# Design review: a nanobody against antibiotic biosynthesis monooxygenase from Phaeobacter italicus

Target, antibiotic biosynthesis monooxygenase: MWCKTNSEPQRESTVQEAIIVTIKPIRETREALISMLKGMIRKTQDFPGCLTARFLDSQDRKELVIFQVWDSSEALEAYLTWRAERGDFMQINDYIEEEQVFRTYSVLV

Starting nanobody, numbered sequentially along the chain: QVQLVESGGGLVQAGGSLRLSCAASGSTNGILRAGWYRQAPGKQRELVAAIAISGRINYADSVKGRFTLSRDNAKNTVYLQMNSLKPEDTAVYYCNVLSPSNYWGQGTQVTVSS

Every structure here is a computed model, and whether a change helps, hurts or leaves binding alone was also judged by computation, not measured; whether any of these designs really binds is unknown.

## 1. S54→N with S101→N

The first variant changes two serines to asparagine, S54 in CDR2 and S101 in CDR3. It ranks better than the starting design in the predictions, and both mutations carry forward.

In the starting model, the binder's S54 makes only passing contact with the target's S73, on a helix. N54 settles against S73 and forms a hydrogen bond to it through its own backbone. In CDR3, S101 lightly grazes A84, F89 and M90 of the target, while N101 rests firmly on F89 and M90. Asparagine is larger than serine, which probably explains the fuller contact at S73. The two mutations came together, so the gain can't be assigned to either one.

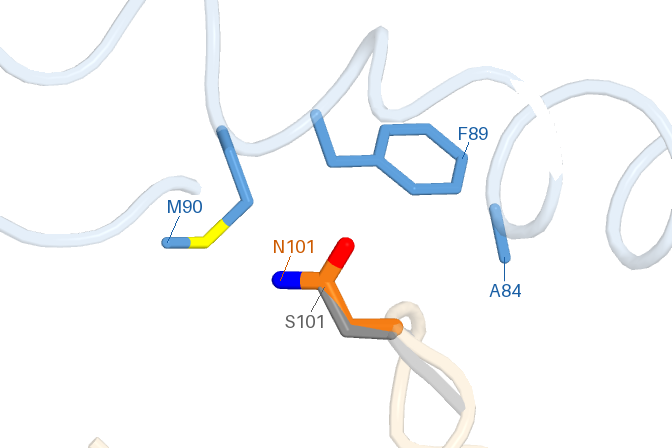
Close-up of S101→N near target residues A84, F89 and M90, with the old side chain in gray, the new one in orange and the target's residues in blue. Only one of the repeated predictions is pictured each time, with dashes for its possible hydrogen bonds; the text follows the consensus of the predictions, so the two can differ.

## 2. I53→V with P100→A

This variant trims two side chains: I53 in CDR2 becomes valine and P100 in CDR3 becomes alanine. Computed binding goes down sharply, and the working design stays as it was.

In the working design, I53 lies against the target's E77, on a helix, and T104, on a strand. P100 sits on F89 and F102. With both residues trimmed, the model finds no placement it can trust, so there are no new contacts to compare. Alanine offers less surface than proline to the two aromatic residues, which may contribute, but this variant can't separate the two changes.

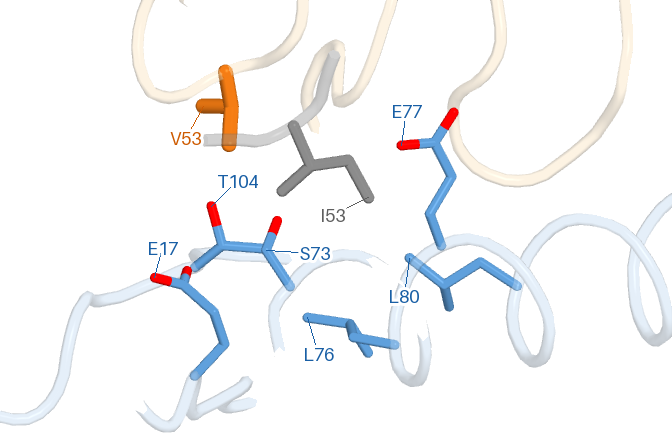
I53→V, with the variant laid onto the earlier design's pose, near target residues E17, S73, L76, E77, L80 and T104.

## 3. G30→N

Here a single mutation in CDR1 gives G30 a side chain, that of asparagine. The variant ranks better, and N30 joins the working design.

G30 has no lasting contact with the target. N30 hydrogen-bonds to E99, in a target loop, and its side chain also bonds to the backbone of Q100 and F102 while packing on F102. There is a cost nearby: T28 gives up its hydrogen bond to E99, and N29 loses a bond to the backbone of Q100 and its packing on V101. The likely reason for the predicted gain is that a polar side chain now meets exposed backbone where glycine had nothing to offer. Because this is the only change, the improvement belongs to it.

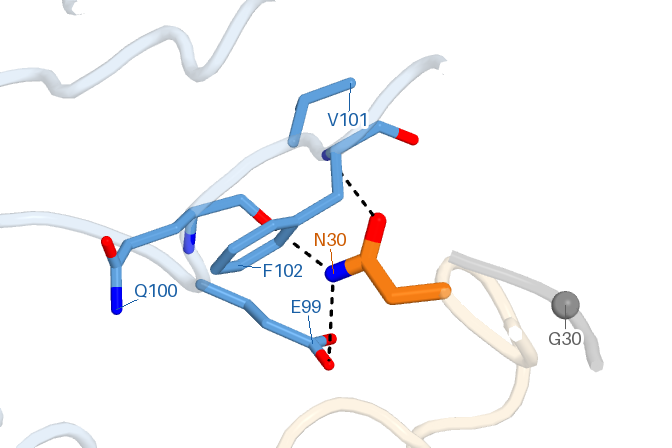
Close-up of G30→N near target residues E99, Q100, V101 and F102.

## 4. S27→N with R33→D

Both mutations fall in CDR1: S27 becomes asparagine, and R33 becomes aspartate. Computed binding drops a long way, so neither is kept.

S27 only brushes E99. R33 does much more: it packs on the target's E77, forms a salt bridge with it, and hydrogen-bonds to T81 on the same face. Aspartate reverses the charge, and the model no longer yields a dependable pose. A negative side chain facing the negative E77 would be expected to repel it, which makes R33→D the more suspect change, though the pair was not tested apart.

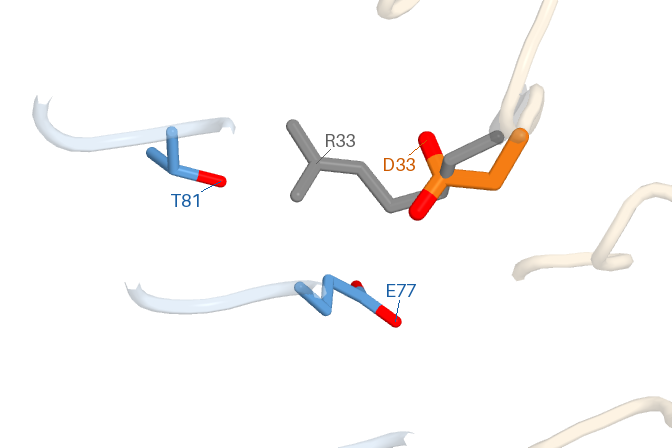
R33→D, with the variant laid onto the earlier design's pose, near target residues E77 and T81.

## 5. L32→I

One CDR1 residue changes here, leucine 32 to isoleucine, a side chain of the same size with a different branching pattern. The variant ranks far worse, and L32 stays.

L32 packs on the target's F102. I32 keeps that contact and adds L80, yet the whole pose shifts. L98 gains packing on A84, and N101 gains a hydrogen bond to the backbone of M90. Against that, N30 loses its bond to E99, R33 loses its salt bridge with E77, and I53 comes away from L76. Judged at position 32 alone, the mutation looks harmless; the loss of the charge pair at E77 is a more plausible source of the predicted penalty.

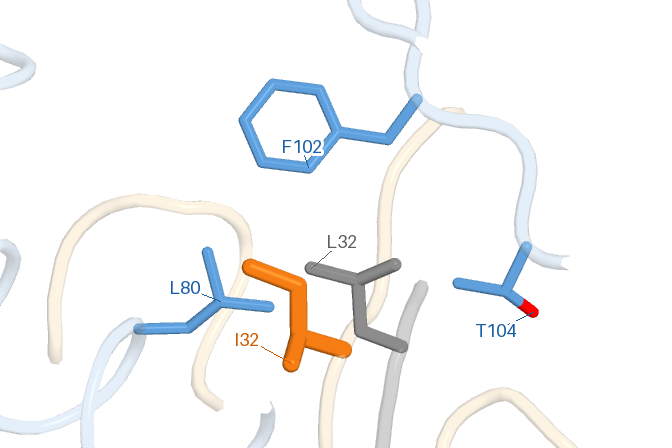
Close-up of L32→I near target residues L80, F102 and T104.

## 6. N102→Q

This variant lengthens one CDR3 side chain, asparagine 102 to glutamine, while keeping its amide group. It ranks level with the working design, which is left unchanged.

N102 makes only slight contact with A84 on a target helix. Q102 is just as lightly engaged, touching A84 and E85 without a firm hold on either. With so little contact before or after, and the same chemical group at the tip, a neutral prediction is unsurprising.

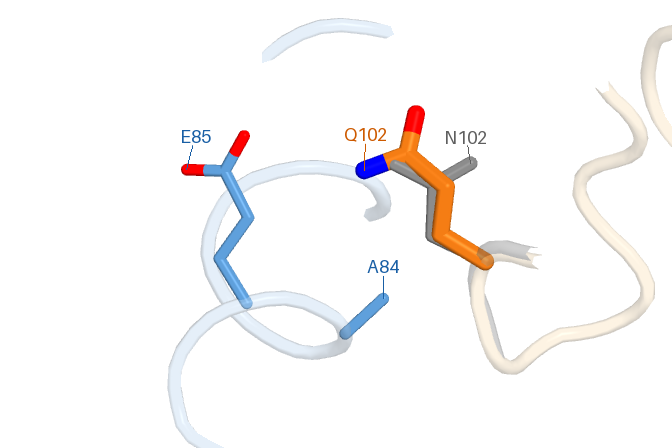
Close-up of N102→Q near target residues A84 and E85.

## 7. R33→E with R56→K

Two arginines change: R33 in CDR1 to glutamate, and R56 in CDR2 to lysine. Computed binding goes down, though less severely than in the R33→D variant, and both arginines stay.

In the working design, R33 holds E77 by packing and a salt bridge and also bonds to T81, while R56 forms a salt bridge with the target's E12. In the variant the binder adopts a different pose. E33 now hydrogen-bonds to the backbone of M90, and K56 packs on M90 too. A negative residue at position 33 can't pair with the negative E77, which probably pushes the binder to settle elsewhere. The part played by R56→K remains unclear.

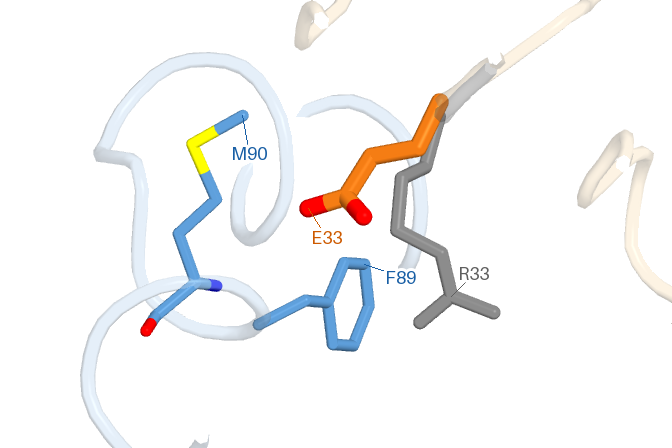
R33→E, with the old binder laid onto the new pose, near target residues F89 and M90.

## 8. N30→Q with I53→P

This pair lengthens N30 in CDR1 to glutamine and replaces I53 in CDR2 with proline. It ranks far worse, and the working design is retained.

N30's bonds to E99 and to the backbone of Q100 and F102 all go, leaving Q30 with a light touch on F102. I53 had packed on L76, E77 and T104; P53 just grazes T104. As the pose shifts, R56 trades its salt bridge with E12 for one with E74, L98 packs on L80, and N102 packs on A84. These gains don't make up for the losses in the prediction. Proline's smaller, rigid ring may be a poor substitute for isoleucine's greasy side chain, but the blame can't be divided between the two mutations.

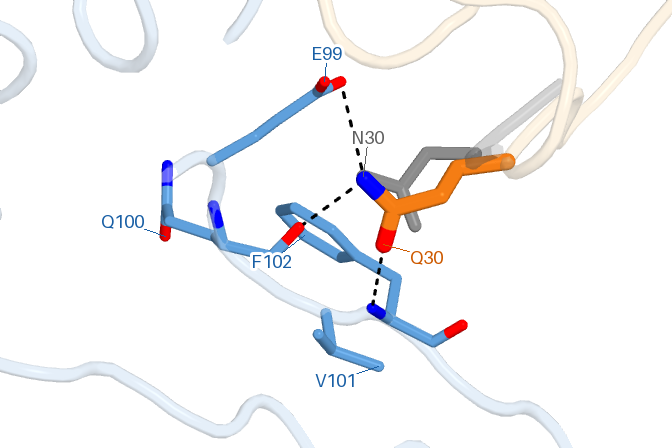
Close-up of N30→Q near target residues E99, Q100, V101 and F102.

## 9. I53→R

Now I53 in CDR2 changes alone, to arginine. Computed binding falls steeply, so isoleucine remains.

I53 packs on L76, E77 and T104. With R53 the model gives no reliable pose. Arginine could in principle be drawn to E77, but that residue is already paired with the binder's R33. Swapping a hydrophobic side chain for a long charged one probably spoils the fit beside L76, and here no second mutation shares the blame.

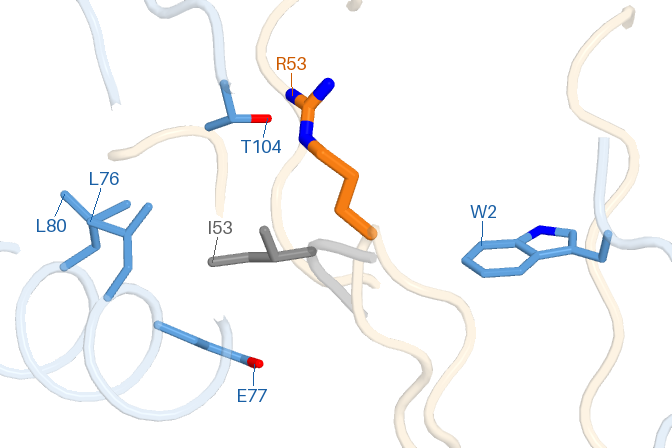
Close-up of I53→R near target residues W2, L76, E77, L80 and T104.

## 10. R33→K with I53→D

R33 in CDR1 becomes lysine, which keeps the positive charge, and I53 in CDR2 becomes aspartate. The variant ranks far worse, and neither mutation is adopted.

R33's packing and salt bridge at E77, its bond to T81, and I53's packing on L76, E77 and T104 can no longer be placed with any confidence. D53 would put a negative charge where a hydrophobic residue had sat next to the negative E77. That makes it the likelier culprit, since K33 could still pair with E77, but this variant doesn't prove it.

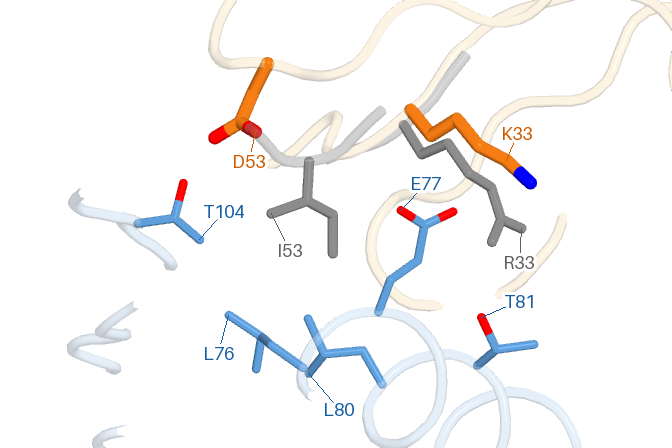
I53→D and R33→K, with the variant laid onto the earlier design's pose, near target residues L76, E77, L80, T81 and T104.

## 11. N29→Y with I53→Y

Two tyrosines go in, at N29 in CDR1 and I53 in CDR2. Computed binding goes down, and both original residues stay.

Locally, the new side chains look productive. N29 had no lasting contact, whereas Y29 packs on V101. Y53 keeps isoleucine's packing on L76, E77 and T104 and adds a hydrogen bond to E17. The pose shifts, however: L32 packs on L80, A52 packs on E77 and N54 bonds to E77, while N30 loses its bond to E99 and R33 loses both its packing and its salt bridge at E77. The bulk of the tyrosines may be what moves the binder, at the expense of that charge pair.

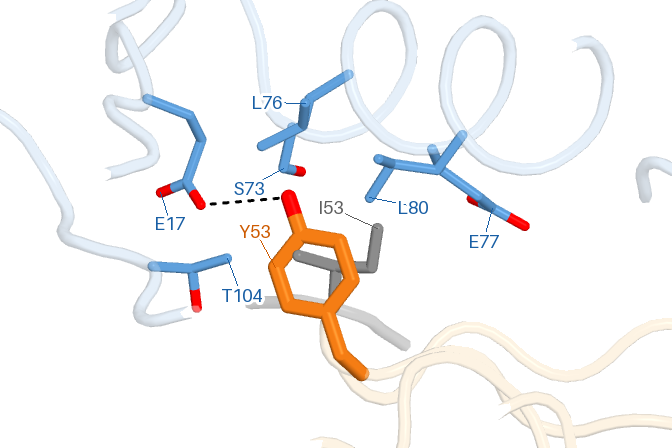
Close-up of I53→Y near target residues E17, S73, L76, E77, L80 and T104.

## 12. S27→G with P100→V

S27 in CDR1 loses its side chain to become glycine, and P100 in CDR3 becomes valine. The variant ranks better, and the working design takes on both mutations.

S27 had only a faint contact with E99, and G27 has none that lasts. P100 packs on F89 and F102; V100 keeps both and extends to M90, E99 and Q100. Elsewhere, T28 gains a hydrogen bond to E99, I53 gains a backbone hydrogen bond to T104, and L98 packs on T81. Valine's branched hydrophobic side chain seems to suit the pocket around F89 and F102, although S27→G may also contribute.

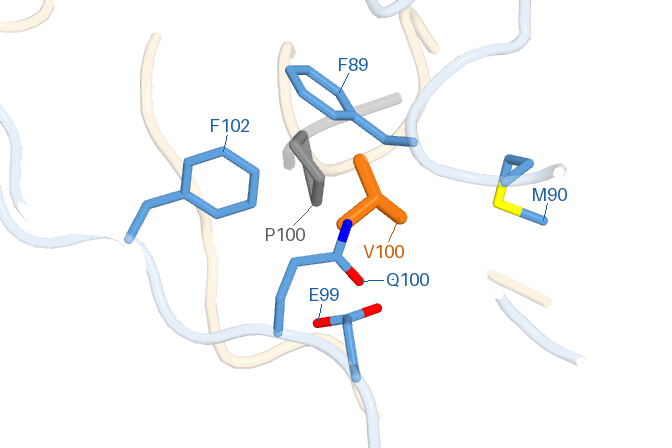
Close-up of P100→V near target residues F89, M90, E99, Q100 and F102.

## 13. S99→H with N102→W

Both mutations enlarge CDR3 side chains: S99 to histidine and N102 to tryptophan. Computed binding goes down by a large margin, and neither is kept.

S99 merely skims A84 and F89, while H99 packs on E99 and hydrogen-bonds to it. N102, which in the current working design bonds to E85 and packs on it, gives way to a W102 that only glances off T81 and A84. In CDR1, T28 and N30 lose their bonds to E99, and N30 also loses its bond to the backbone of Q100. Tryptophan's bulk is probably hard to fit where a small amide had met E85, but the contribution of S99→H is not isolated.

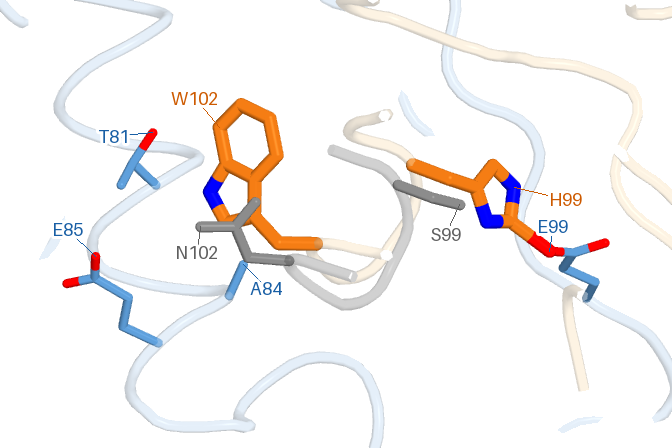
Close-up of N102→W and S99→H near target residues T81, A84, E85 and E99.

## 14. N30→K with I53→R

This variant puts positive charge at two positions, N30 in CDR1 to lysine and I53 in CDR2 to arginine. It ranks far worse, and the working design is unchanged.

N30 bonds to E99 and to the backbone of Q100 and F102, and packs on F102. I53 packs on S73, L76 and E77, with backbone hydrogen bonds to E77 and T104. The model can't place the variant convincingly, so the fate of these contacts is unknown. I53→R alone was already predicted to be very costly, and the same loss of hydrophobic character probably matters here; N30→K can't be judged separately.

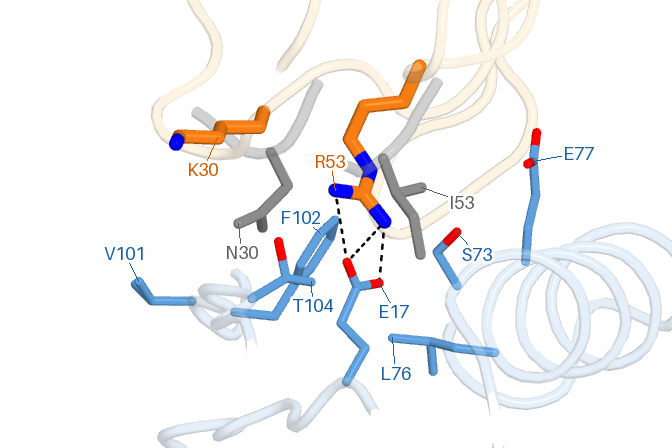
Close-up of I53→R and N30→K near target residues E17, S73, L76, E77, V101, F102 and T104.

## 15. N30→S with N101→A

Two asparagines brought in earlier get smaller: N30 in CDR1 becomes serine and N101 in CDR3 becomes alanine. Computed binding goes up, and both mutations enter the working design.

S30 keeps a hydrogen bond to the backbone of F102 and its packing on F102, but gives up the bonds to E99 and Q100. A101 barely meets A84, where N101 had packed on M90. Meanwhile N29 gains a side-chain bond to the backbone of E99 and packs on E99 and V101. The smaller serine may leave N29 more room, which would offset what position 30 gives up. Which mutation earns the improvement remains open.

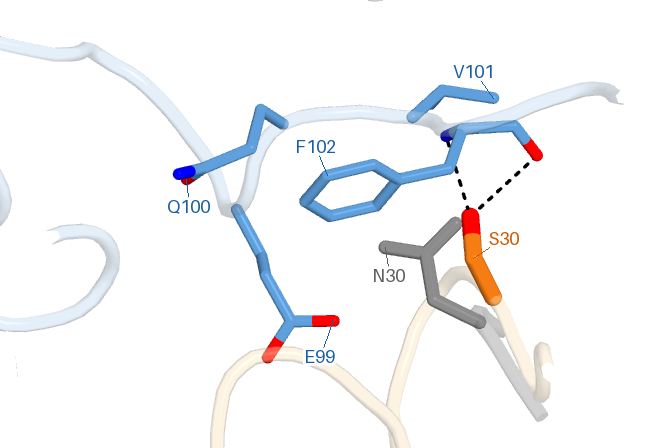
Close-up of N30→S near target residues E99, Q100, V101 and F102.

## 16. R33→K with I53→V

Two conservative changes: R33 in CDR1 to lysine, which keeps the charge, and I53 in CDR2 to valine, which stays hydrophobic. The variant ranks about even with the working design, so the original residues remain.

K33 still packs on E77 and keeps the salt bridge, losing only the bond to T81. V53 holds on to S73 and E77 and to the backbone bond with T104, but lets go of L76. Preserved charge and preserved hydrophobicity probably account for the steady prediction. Both changes had appeared in variants that ranked far worse, which points suspicion at their partners there, I53→D and P100→A, although the background has since changed.

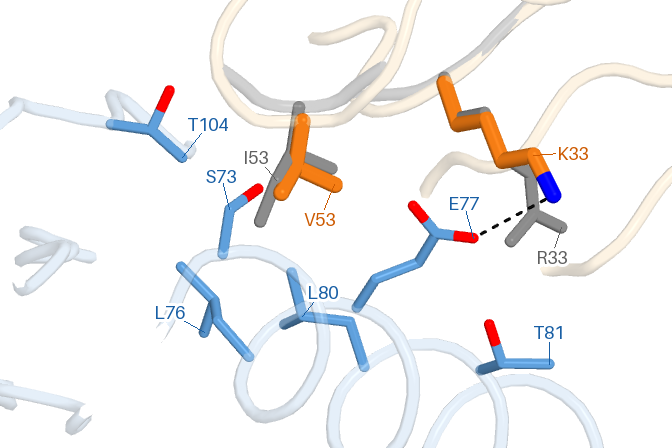
Close-up of I53→V and R33→K near target residues S73, L76, E77, L80, T81 and T104.

## 17. N29→H with L32→I

Both changes are in CDR1: N29 to histidine, and L32 to isoleucine once more. The variant ranks far worse, and neither is kept.

H29 keeps its backbone hydrogen bond to E99 and its packing there, but loses the side-chain bond to E99's backbone and the contact with V101. I32 stays on L80 but exchanges F102 for F89. S30 gains a bond to the backbone of Q100, and I53 packs on F102 and T104; in return, T28 loses its bond to E99, R33 its packing on E77, and I53 its packing on S73. L32→I alone also ranked far worse, so isoleucine's different branching probably fits poorly here too, with any effect of N29→H unresolved.

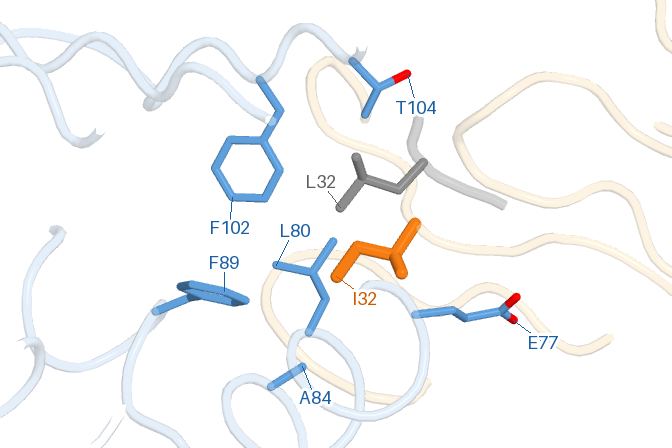
Close-up of L32→I near target residues E77, L80, A84, F89, F102 and T104.

## 18. L98→M with V100→P

The last variant changes CDR3 twice: L98 to methionine, and V100 back to the original proline. Computed binding goes down heavily, and the working design stands.

M98 packs on L80 instead of T81. P100 keeps F89 and F102 but loses M90, E99 and Q100. A101 gains packing on M90, while in CDR1 T28 loses its bond to E99 and N29 loses its side-chain bond to E99's backbone and its contact with V101. The narrower reach of proline is a plausible part of the cause, though L98→M may share it.

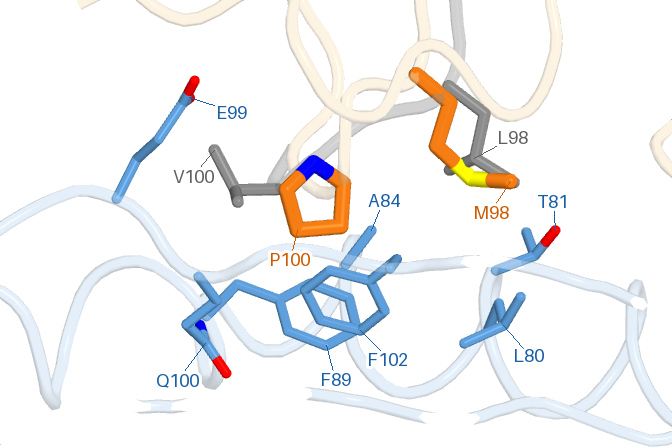
Close-up of V100→P and L98→M near target residues L80, T81, A84, F89, E99, Q100 and F102.

## The final design

The overall best is the working design fixed at variant 15, which ranks far better than the starting nanobody in the predictions. It differs from the start by S27→G, G30→S, S54→N, P100→V and S101→A.

Final nanobody: QVQLVESGGGLVQAGGSLRLSCAASGGTNSILRAGWYRQAPGKQRELVAAIAINGRINYADSVKGRFTLSRDNAKNTVYLQMNSLKPEDTAVYYCNVLSVANYWGQGTQVTVSS

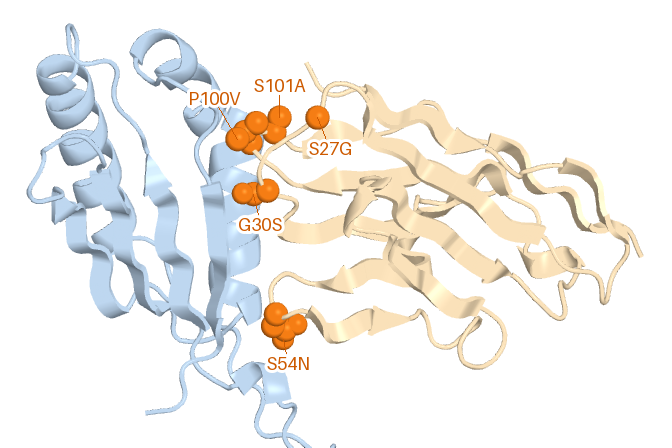
The whole final complex, with the target in pale blue, the binder in pale orange and the side chains that differ from the start as orange spheres.

## What this target wants from a binder

The predictions favor a positive charge at position 33, facing the target's E77. Arginine serves and lysine appears tolerated, while both variants with an acid there ranked worse.

Position 53 calls for a medium-sized hydrophobic side chain against S73, L76 and E77. Isoleucine is favored and valine looks acceptable. Arginine is predicted to be harmful by itself; proline, aspartate and tyrosine also fared badly, but always with a partner mutation.

Keep leucine at 32, because isoleucine ranked far worse both alone and alongside N29→H. At position 100, valine is the best supported choice for the surface around F89 and F102; alanine and a return to proline both appeared in much weaker variants, again with partners.

At the edge formed by E99, Q100 and F102, small polar residues do well. Asparagine at 30 beat glycine on its own, and serine followed in a better-ranked pair. Asparagine at 29 is worth keeping, and so is asparagine at 54 beside S73, though its benefit was never isolated. Position 102 accepted glutamine early on, but after N102 engaged E85, the variant carrying tryptophan ranked far worse.

Above all, judge a mutation by the whole pose. Several variants gained contacts at the mutated residue yet ranked worse as the binder shifted and contacts elsewhere, often R33's hold on E77, were lost.